Engineer: The target is a DUF2218 domain-containing protein from Tardiphaga sp.

Target sequence: METPQAHTTRAVIKTAHGSRYLQQLCKHWSHKFETTFDLYEGRVILTIGDVNLSARPDHLVVQLNARTAQDLQTLREVLISHVDRFAFRETLLYDWDL

Starting minibinder: MSPLEREIEAVRPEELTPERIRELIRKLAERYGRYGGEILDKAERLFERAIASGVGPEDALSLFHDVLKDMAEYLREKEEEARRRGQ

Predicted starting complex, target first:
């Protein structure tokens, strides 16, 4: 957004629970990081990059932005581990665009 | 909302300890074992791994507190669904 991020990736996650995961993740991180969200959109600014989420009835879109390829890979791993903990009902497939 | 769901929600942040989270997982397993076995075992393993890492234990406690609230609601719904099917 305001800060240039040289590395980005985007995943579409097929799920009926996207808004639930978005809200759980954003609420969890709001205690430590700058976070804004509602039922449909979320943004979290972490130290290694930022996470943008968009929820629709049948999918969740996640966009990650980081300054280095290494930070982007770390952010991806962090994102997956956190969302998977909330997603105990199902196994999520993260369809990353690279 | 079930009595166990109410108990989990009533835990204040200053009351969260690894022992308290383990106790809540045990109560869910005892109450819902038929419907919850695999997901409760997974939750316990993920929790113990997070605690053993030593990185961000307060984060792990708060995250799993939220997970257990959601899980308790889910398990109650699964039990209700099973009763409607005659299981």

Analyst: All structures and binding effects here are computed rather than measured, so they may be mistaken.

Engineer: Round 1 changes the binder's third helix: Asp66 to Val, Asp70 to Ile and Tyr74 to Glu. What do those residues touch, and what happens?

Analyst: Asp66 grazes the target's Phe86. Asp70 forms salt bridges with Arg20 and Arg89, hydrogen-bonds to Gln24 and rests on Phe88, while Tyr74 lies against Phe88 and Arg89. The modelled interaction gets much weaker, with no reliable pose. Losing both the charge pairing and the aromatic packing may explain it.

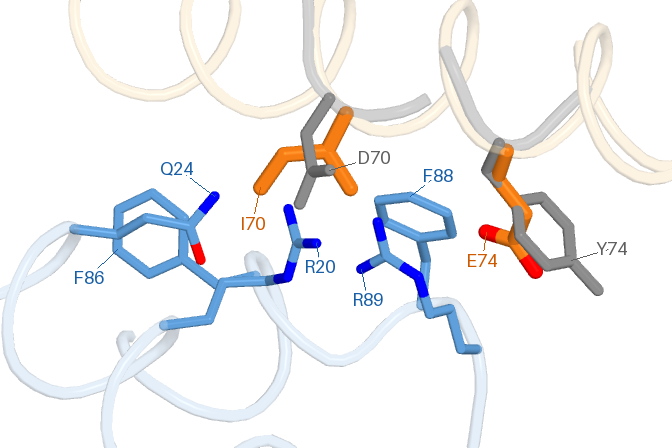
Asp70 to Ile and Tyr74 to Glu, overlaid on the earlier pose near Arg20, Gln24, Phe88 and Arg89, with old side chains gray, new ones orange and target residues blue. These views use one predicted model apiece and draw its polar contacts as dashes; only those that persist from model to model count as bonds in the text.

Engineer: Round 2 tries Ala29 to Arg in the binder's second helix and Pro57 to Glu in its third.

Analyst: Neither original residue keeps contact with the target. The modelled interaction becomes much stronger, and both mutations enter the baseline. The new side chains make no steady contact either, so contacts don't explain the gain.

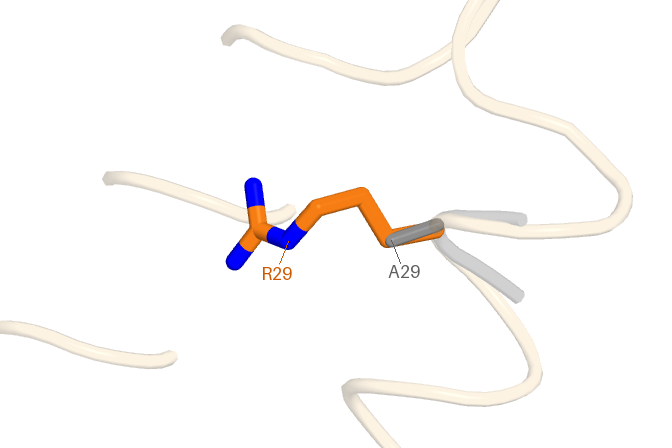
Ala29 to Arg, with no target residue near enough to draw.

Engineer: What about Asp59 to Pro with Phe64 to Leu, both in the third helix?

Analyst: The binder's Asp59 hydrogen-bonds to the target's His28 and His82, and Phe64 leans on Arg85. This round leaves the modelled interaction much weaker. Proline only brushes His28 and leucine loses Arg85. New contacts from the binder's Lys42 to the Glu90 backbone and from Val67 to Phe88 apparently cannot compensate.

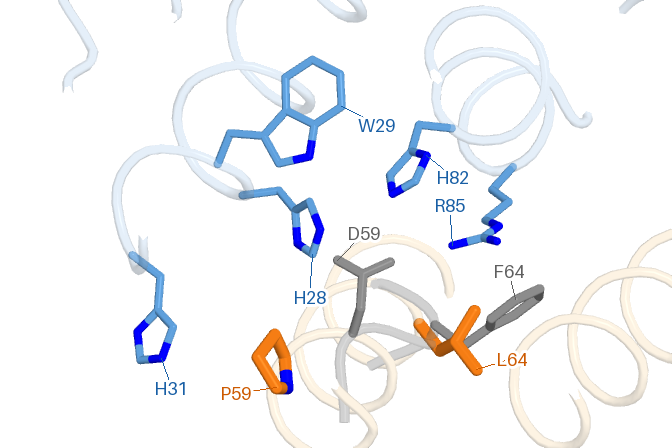
Asp59 to Pro and Phe64 to Leu, with the target's His28, His82 and Arg85.

Engineer: Round 4 takes Val67 to Leu and Met71 to Phe.

Analyst: Further along that helix, Val67 sits against the target's Arg85 and Phe86, and Met71 against Phe88. The modelled interaction weakens sharply, and no convincing pose emerges. Both replacements remain hydrophobic, so shape may be the problem.

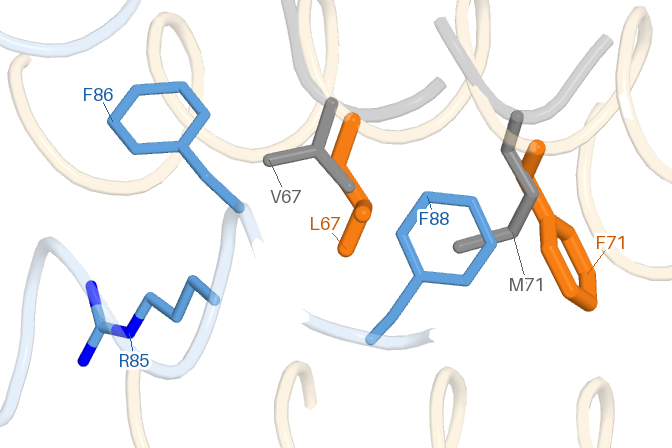
Val67 to Leu and Met71 to Phe, by the target's Arg85, Phe86 and Phe88.

Engineer: And Asp59 to Leu with Tyr74 to Pro?

Analyst: Asp59 holds the target's histidines, and Tyr74 covers Phe88 and Arg89. The result is a far weaker modelled interaction, without a dependable pose. Leucine's side chain cannot hydrogen-bond, and proline probably disturbs the helix besides removing a ring.

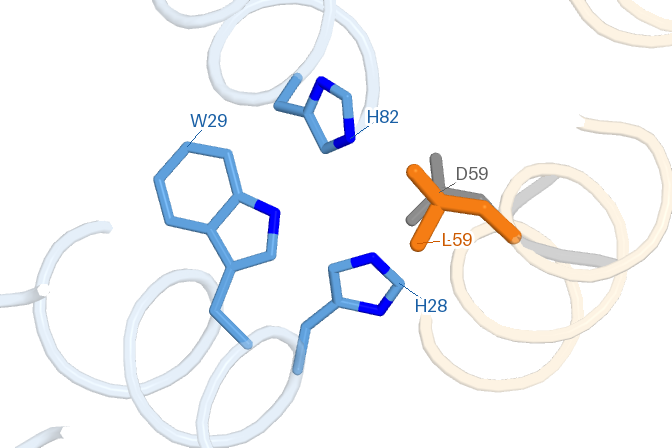
Asp59 to Leu, overlaid on the earlier pose near the target's His28, Trp29 and His82.

Engineer: Round 6 pairs Val67 to Ala with Met71 to Arg.

Analyst: The originals meet the target's Arg85, Phe86 and Phe88. The modelled interaction gets much weaker, and the binder's placement is uncertain. Alanine may leave a gap, while arginine brings charge to a hydrophobic contact.

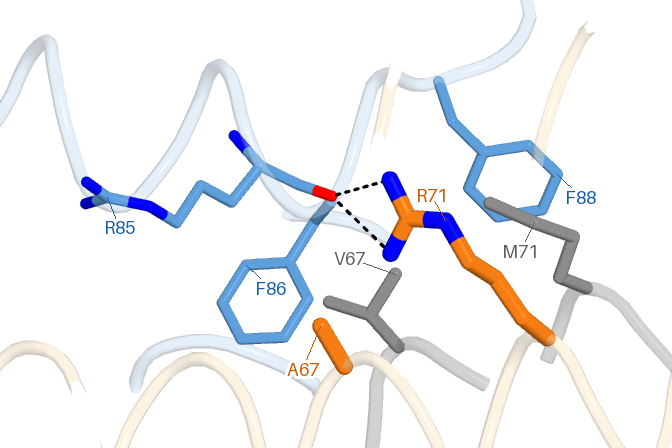
Val67 to Ala and Met71 to Arg, by the target's Arg85, Phe86 and Phe88.

Engineer: How do Asp59 to Glu and Asp66 to Leu fare?

Analyst: Asp59 bonds to the target's His28 and His82, while Asp66 skims His28 and Phe86. The modelled interaction comes out weaker. Glu59 keeps those hydrogen bonds but packs against His28 instead of His82, and Leu66 settles onto His28 and Phe86. These contacts don't clearly account for the decline.

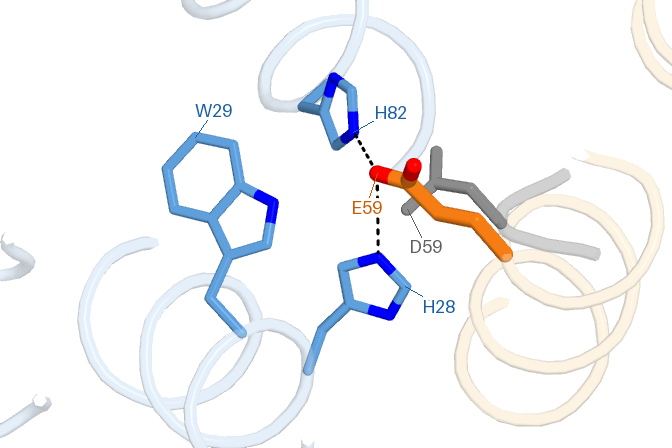
Asp59 to Glu, with the target's His28, Trp29 and His82.

Engineer: Round 8 is Asp70 to Tyr and Met71 to Tyr.

Analyst: Both originals touch the target's Phe88, and Asp70 also binds Arg20, Arg89 and Gln24. Here the modelled interaction is much weaker. Both tyrosines reach Phe88, and Tyr70 also lies against Gln24 and Phe86, but its predecessor's salt bridges and hydrogen bond vanish. His28 bonds to the binder's Asp66 instead of Asp59. Extra packing seems a poor substitute for the polar contacts.

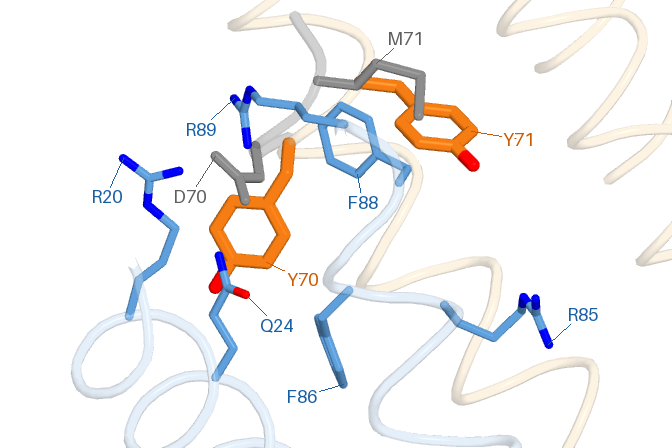
Asp70 to Tyr and Met71 to Tyr, among the target's Arg20, Gln24, Phe86, Phe88 and Arg89.

Engineer: What comes of Asp66 to Tyr with Val67 to Ile?

Analyst: Asp66 lightly touches the target's His28 and Phe86, and Val67 nestles against Arg85 and Phe86. The modelled interaction turns much weaker, leaving no trustworthy pose. Two larger neighbors could crowd Phe86.

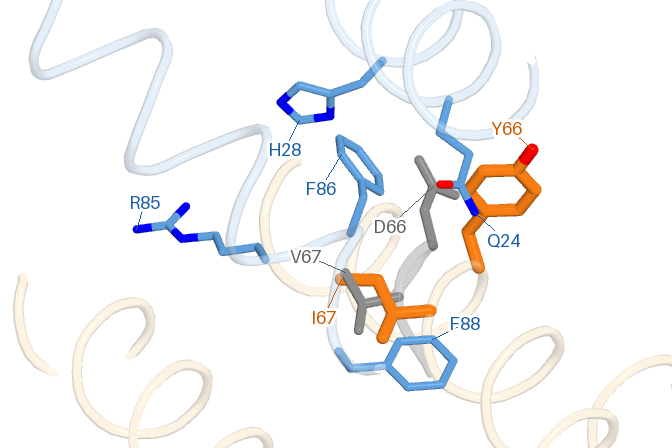
Asp66 to Tyr and Val67 to Ile, near the target's His28, Arg85 and Phe86.

Engineer: Round 10 combines Leu46 to Met, in the second helix, with Met71 to Tyr.

Analyst: Leu46 just reaches the target's Arg85, and Met71 rests on Phe88. A much weaker modelled interaction follows, with no settled pose. A rigid ring may fit worse than flexible methionine at 71, though that mutation isn't tested alone.

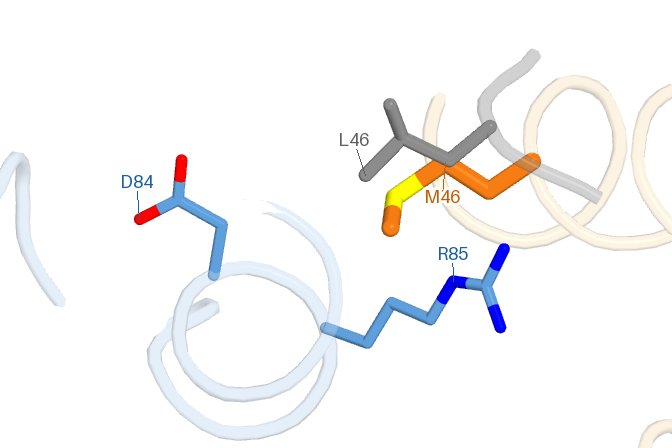
Leu46 to Met, beside the target's Asp84 and Arg85.

Engineer: And Leu63 to Glu with Met71 to Asn?

Analyst: Leu63, in the third helix, sits among the target's His28, His82, Arg85 and Phe86, while Met71 meets Phe88. The modelled interaction weakens greatly, and the pose is unresolved. Burying polar groups against these rings is probably costly.

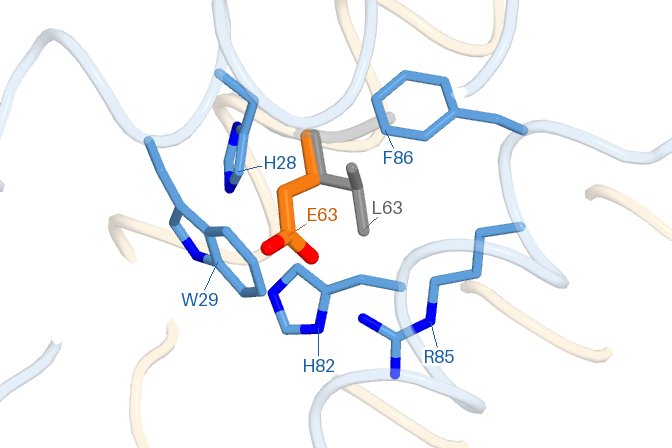
Leu63 to Glu, overlaid on the earlier pose among the target's His28, His82, Arg85 and Phe86.

Engineer: Round 12 makes Phe64 to Val and Val67 to Ala.

Analyst: Both originals press on the target's Arg85, and Val67 also on Phe86. The modelled interaction is far weaker, with no credible pose. The smaller side chains likely leave this surface poorly covered.

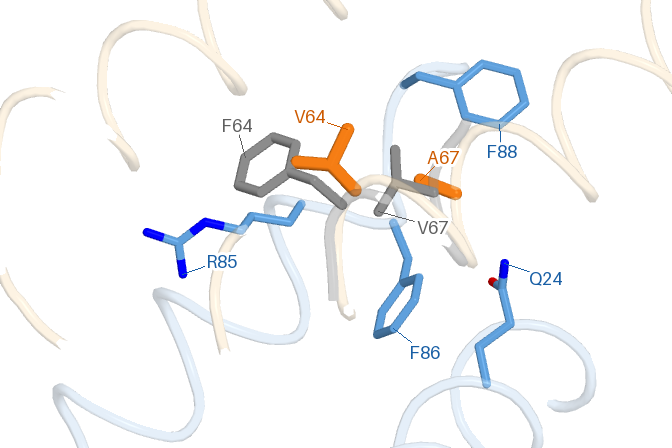
Phe64 to Val and Val67 to Ala, near the target's Arg85 and Phe86.

Engineer: What about Leu46 to Glu, Glu73 to Arg and Tyr74 to Trp?

Analyst: Leu46 grazes the target's Arg85, Glu73 in the third helix has no steady partner, and Tyr74 lies on Phe88 and Arg89. The modelled interaction gets much stronger, and all three join the baseline. Glu46 packs against Arg85 and forms a salt bridge with it, Trp74 keeps the tyrosine's partners, and Arg73 makes no lasting contact. The binder's Asp70 loses its bridge to Arg20. The new charge pair and broader ring plausibly help, but their shares can't be separated.

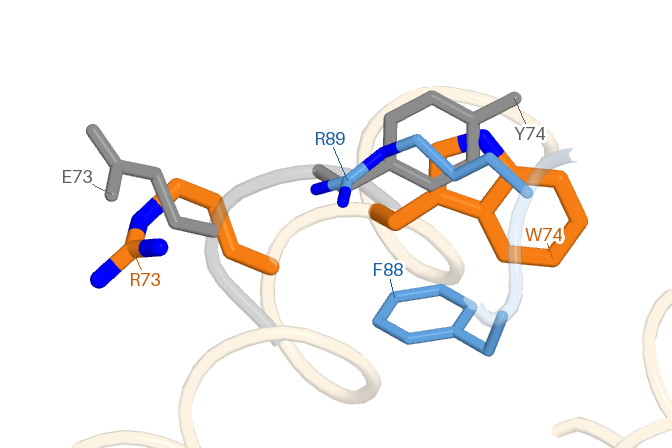
Tyr74 to Trp and Glu73 to Arg, with the target's Phe88 and Arg89.

Engineer: Round 14 brings Glu44 to Arg in the second helix and Gly56 to Asp in the following loop.

Analyst: Neither original steadily touches the target. The modelled interaction grows stronger, so the baseline takes both. Asp56 forms a salt bridge with the target's Lys32, the likelier cause since Arg44 finds no steady partner.

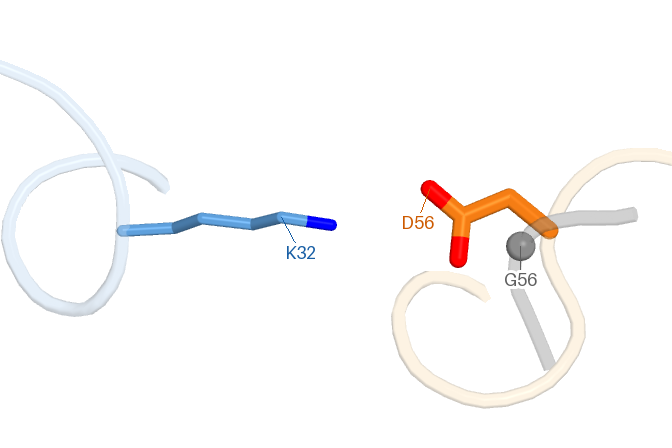
Gly56 to Asp, with the target's Lys32.

Engineer: How about Asp59 to Asn, Met71 to Arg and Trp74 to Tyr?

Analyst: Asp59 engages the target's histidines, Met71 and Trp74 share Phe88, and Trp74 also meets Arg89. The modelled interaction ends up much weaker, lacking a reliable pose. Earlier baselines tolerate Tyr74, so suspicion falls more on removing charge at 59 or adding it at 71.

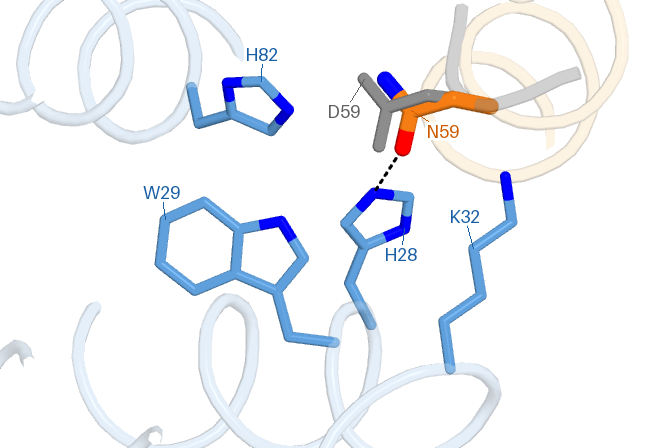
Asp59 to Asn, near the target's His28, Lys32 and His82.

Engineer: Round 16 tries Asp56 to Phe and Asp70 to Glu.

Analyst: Asp56 pairs with the target's Lys32, and Asp70 with Arg89 and Gln24 while touching Phe88. The modelled interaction gets weaker. Phe56 has no steady contact, and Glu70 retains only Phe88. The binder's Glu58 takes over Lys32, and Asp66 engages His28 and Phe86, apparently without making up the loss. At 70, length seems to matter as well as charge.

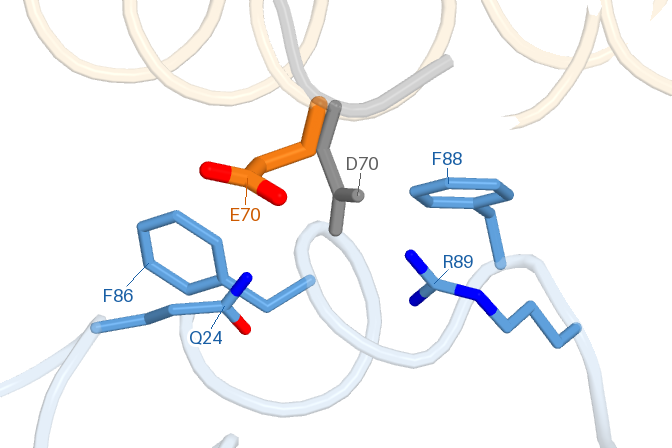
Asp70 to Glu, among the target's Gln24, Phe88 and Arg89.

Engineer: And Leu63 to Arg with Trp74 to Gln?

Analyst: Leu63 fits among the target's His28, His82, Arg85 and Phe86, and Trp74 covers Phe88 and Arg89. The modelled interaction becomes much weaker, with no dependable pose. Arginine may be repelled by Arg85, and glutamine lacks a ring for packing.

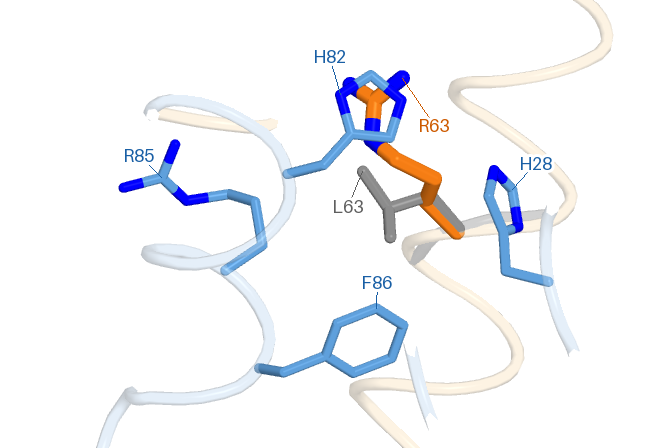
Leu63 to Arg, overlaid on the earlier pose among the target's His28, His82, Arg85 and Phe86.

Engineer: Which design comes out best?

Analyst: The round 14 baseline, carrying Arg29, Arg44, Glu46, Asp56, Glu57, Arg73 and Trp74. Its interface is confidently predicted, and its modelled interaction is much stronger than the starting design's.

Final sequence: MSPLEREIEAVRPEELTPERIRELIRKLRERYGRYGGEILDKARREFERAIASGVDEEDALSLFHDVLKDMARWLREKEEEARRRGQ

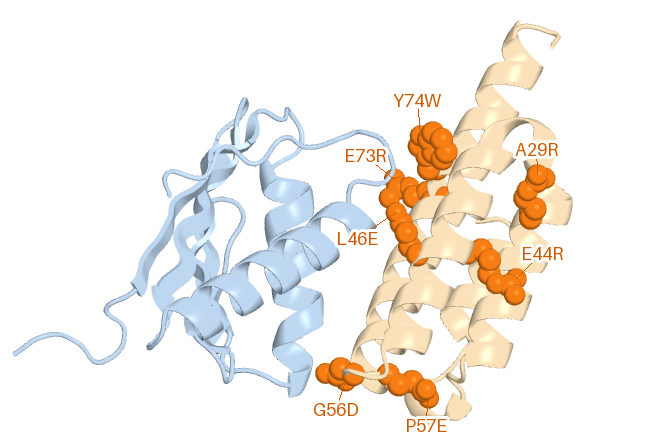
The final complex, with the target pale blue, the binder pale orange and side chains changed from the start as orange spheres.

Engineer: What does this target want from a binder?

Analyst: The predictions favor closely fitted hydrophobic side chains, mostly from the third helix. Leu63, Phe64 and Val67 cover the target's patch around Arg85 and Phe86, while Ile39, Met71 and an aromatic at 74, best seen with Trp, gather around Phe88.

Around these, they favor acids: Glu46 for the target's Arg85, Asp56 for Lys32, Asp59 for His28 and His82, and Asp70 for Gln24 and Arg89.

They disfavor polar or charged residues at 63 and 71, rings at 71, shrinking 64, resizing 67, losing the ring at 74, and replacing Asp59 or Asp70, even with glutamate. Every round combines mutations, so each single-position preference remains an inference.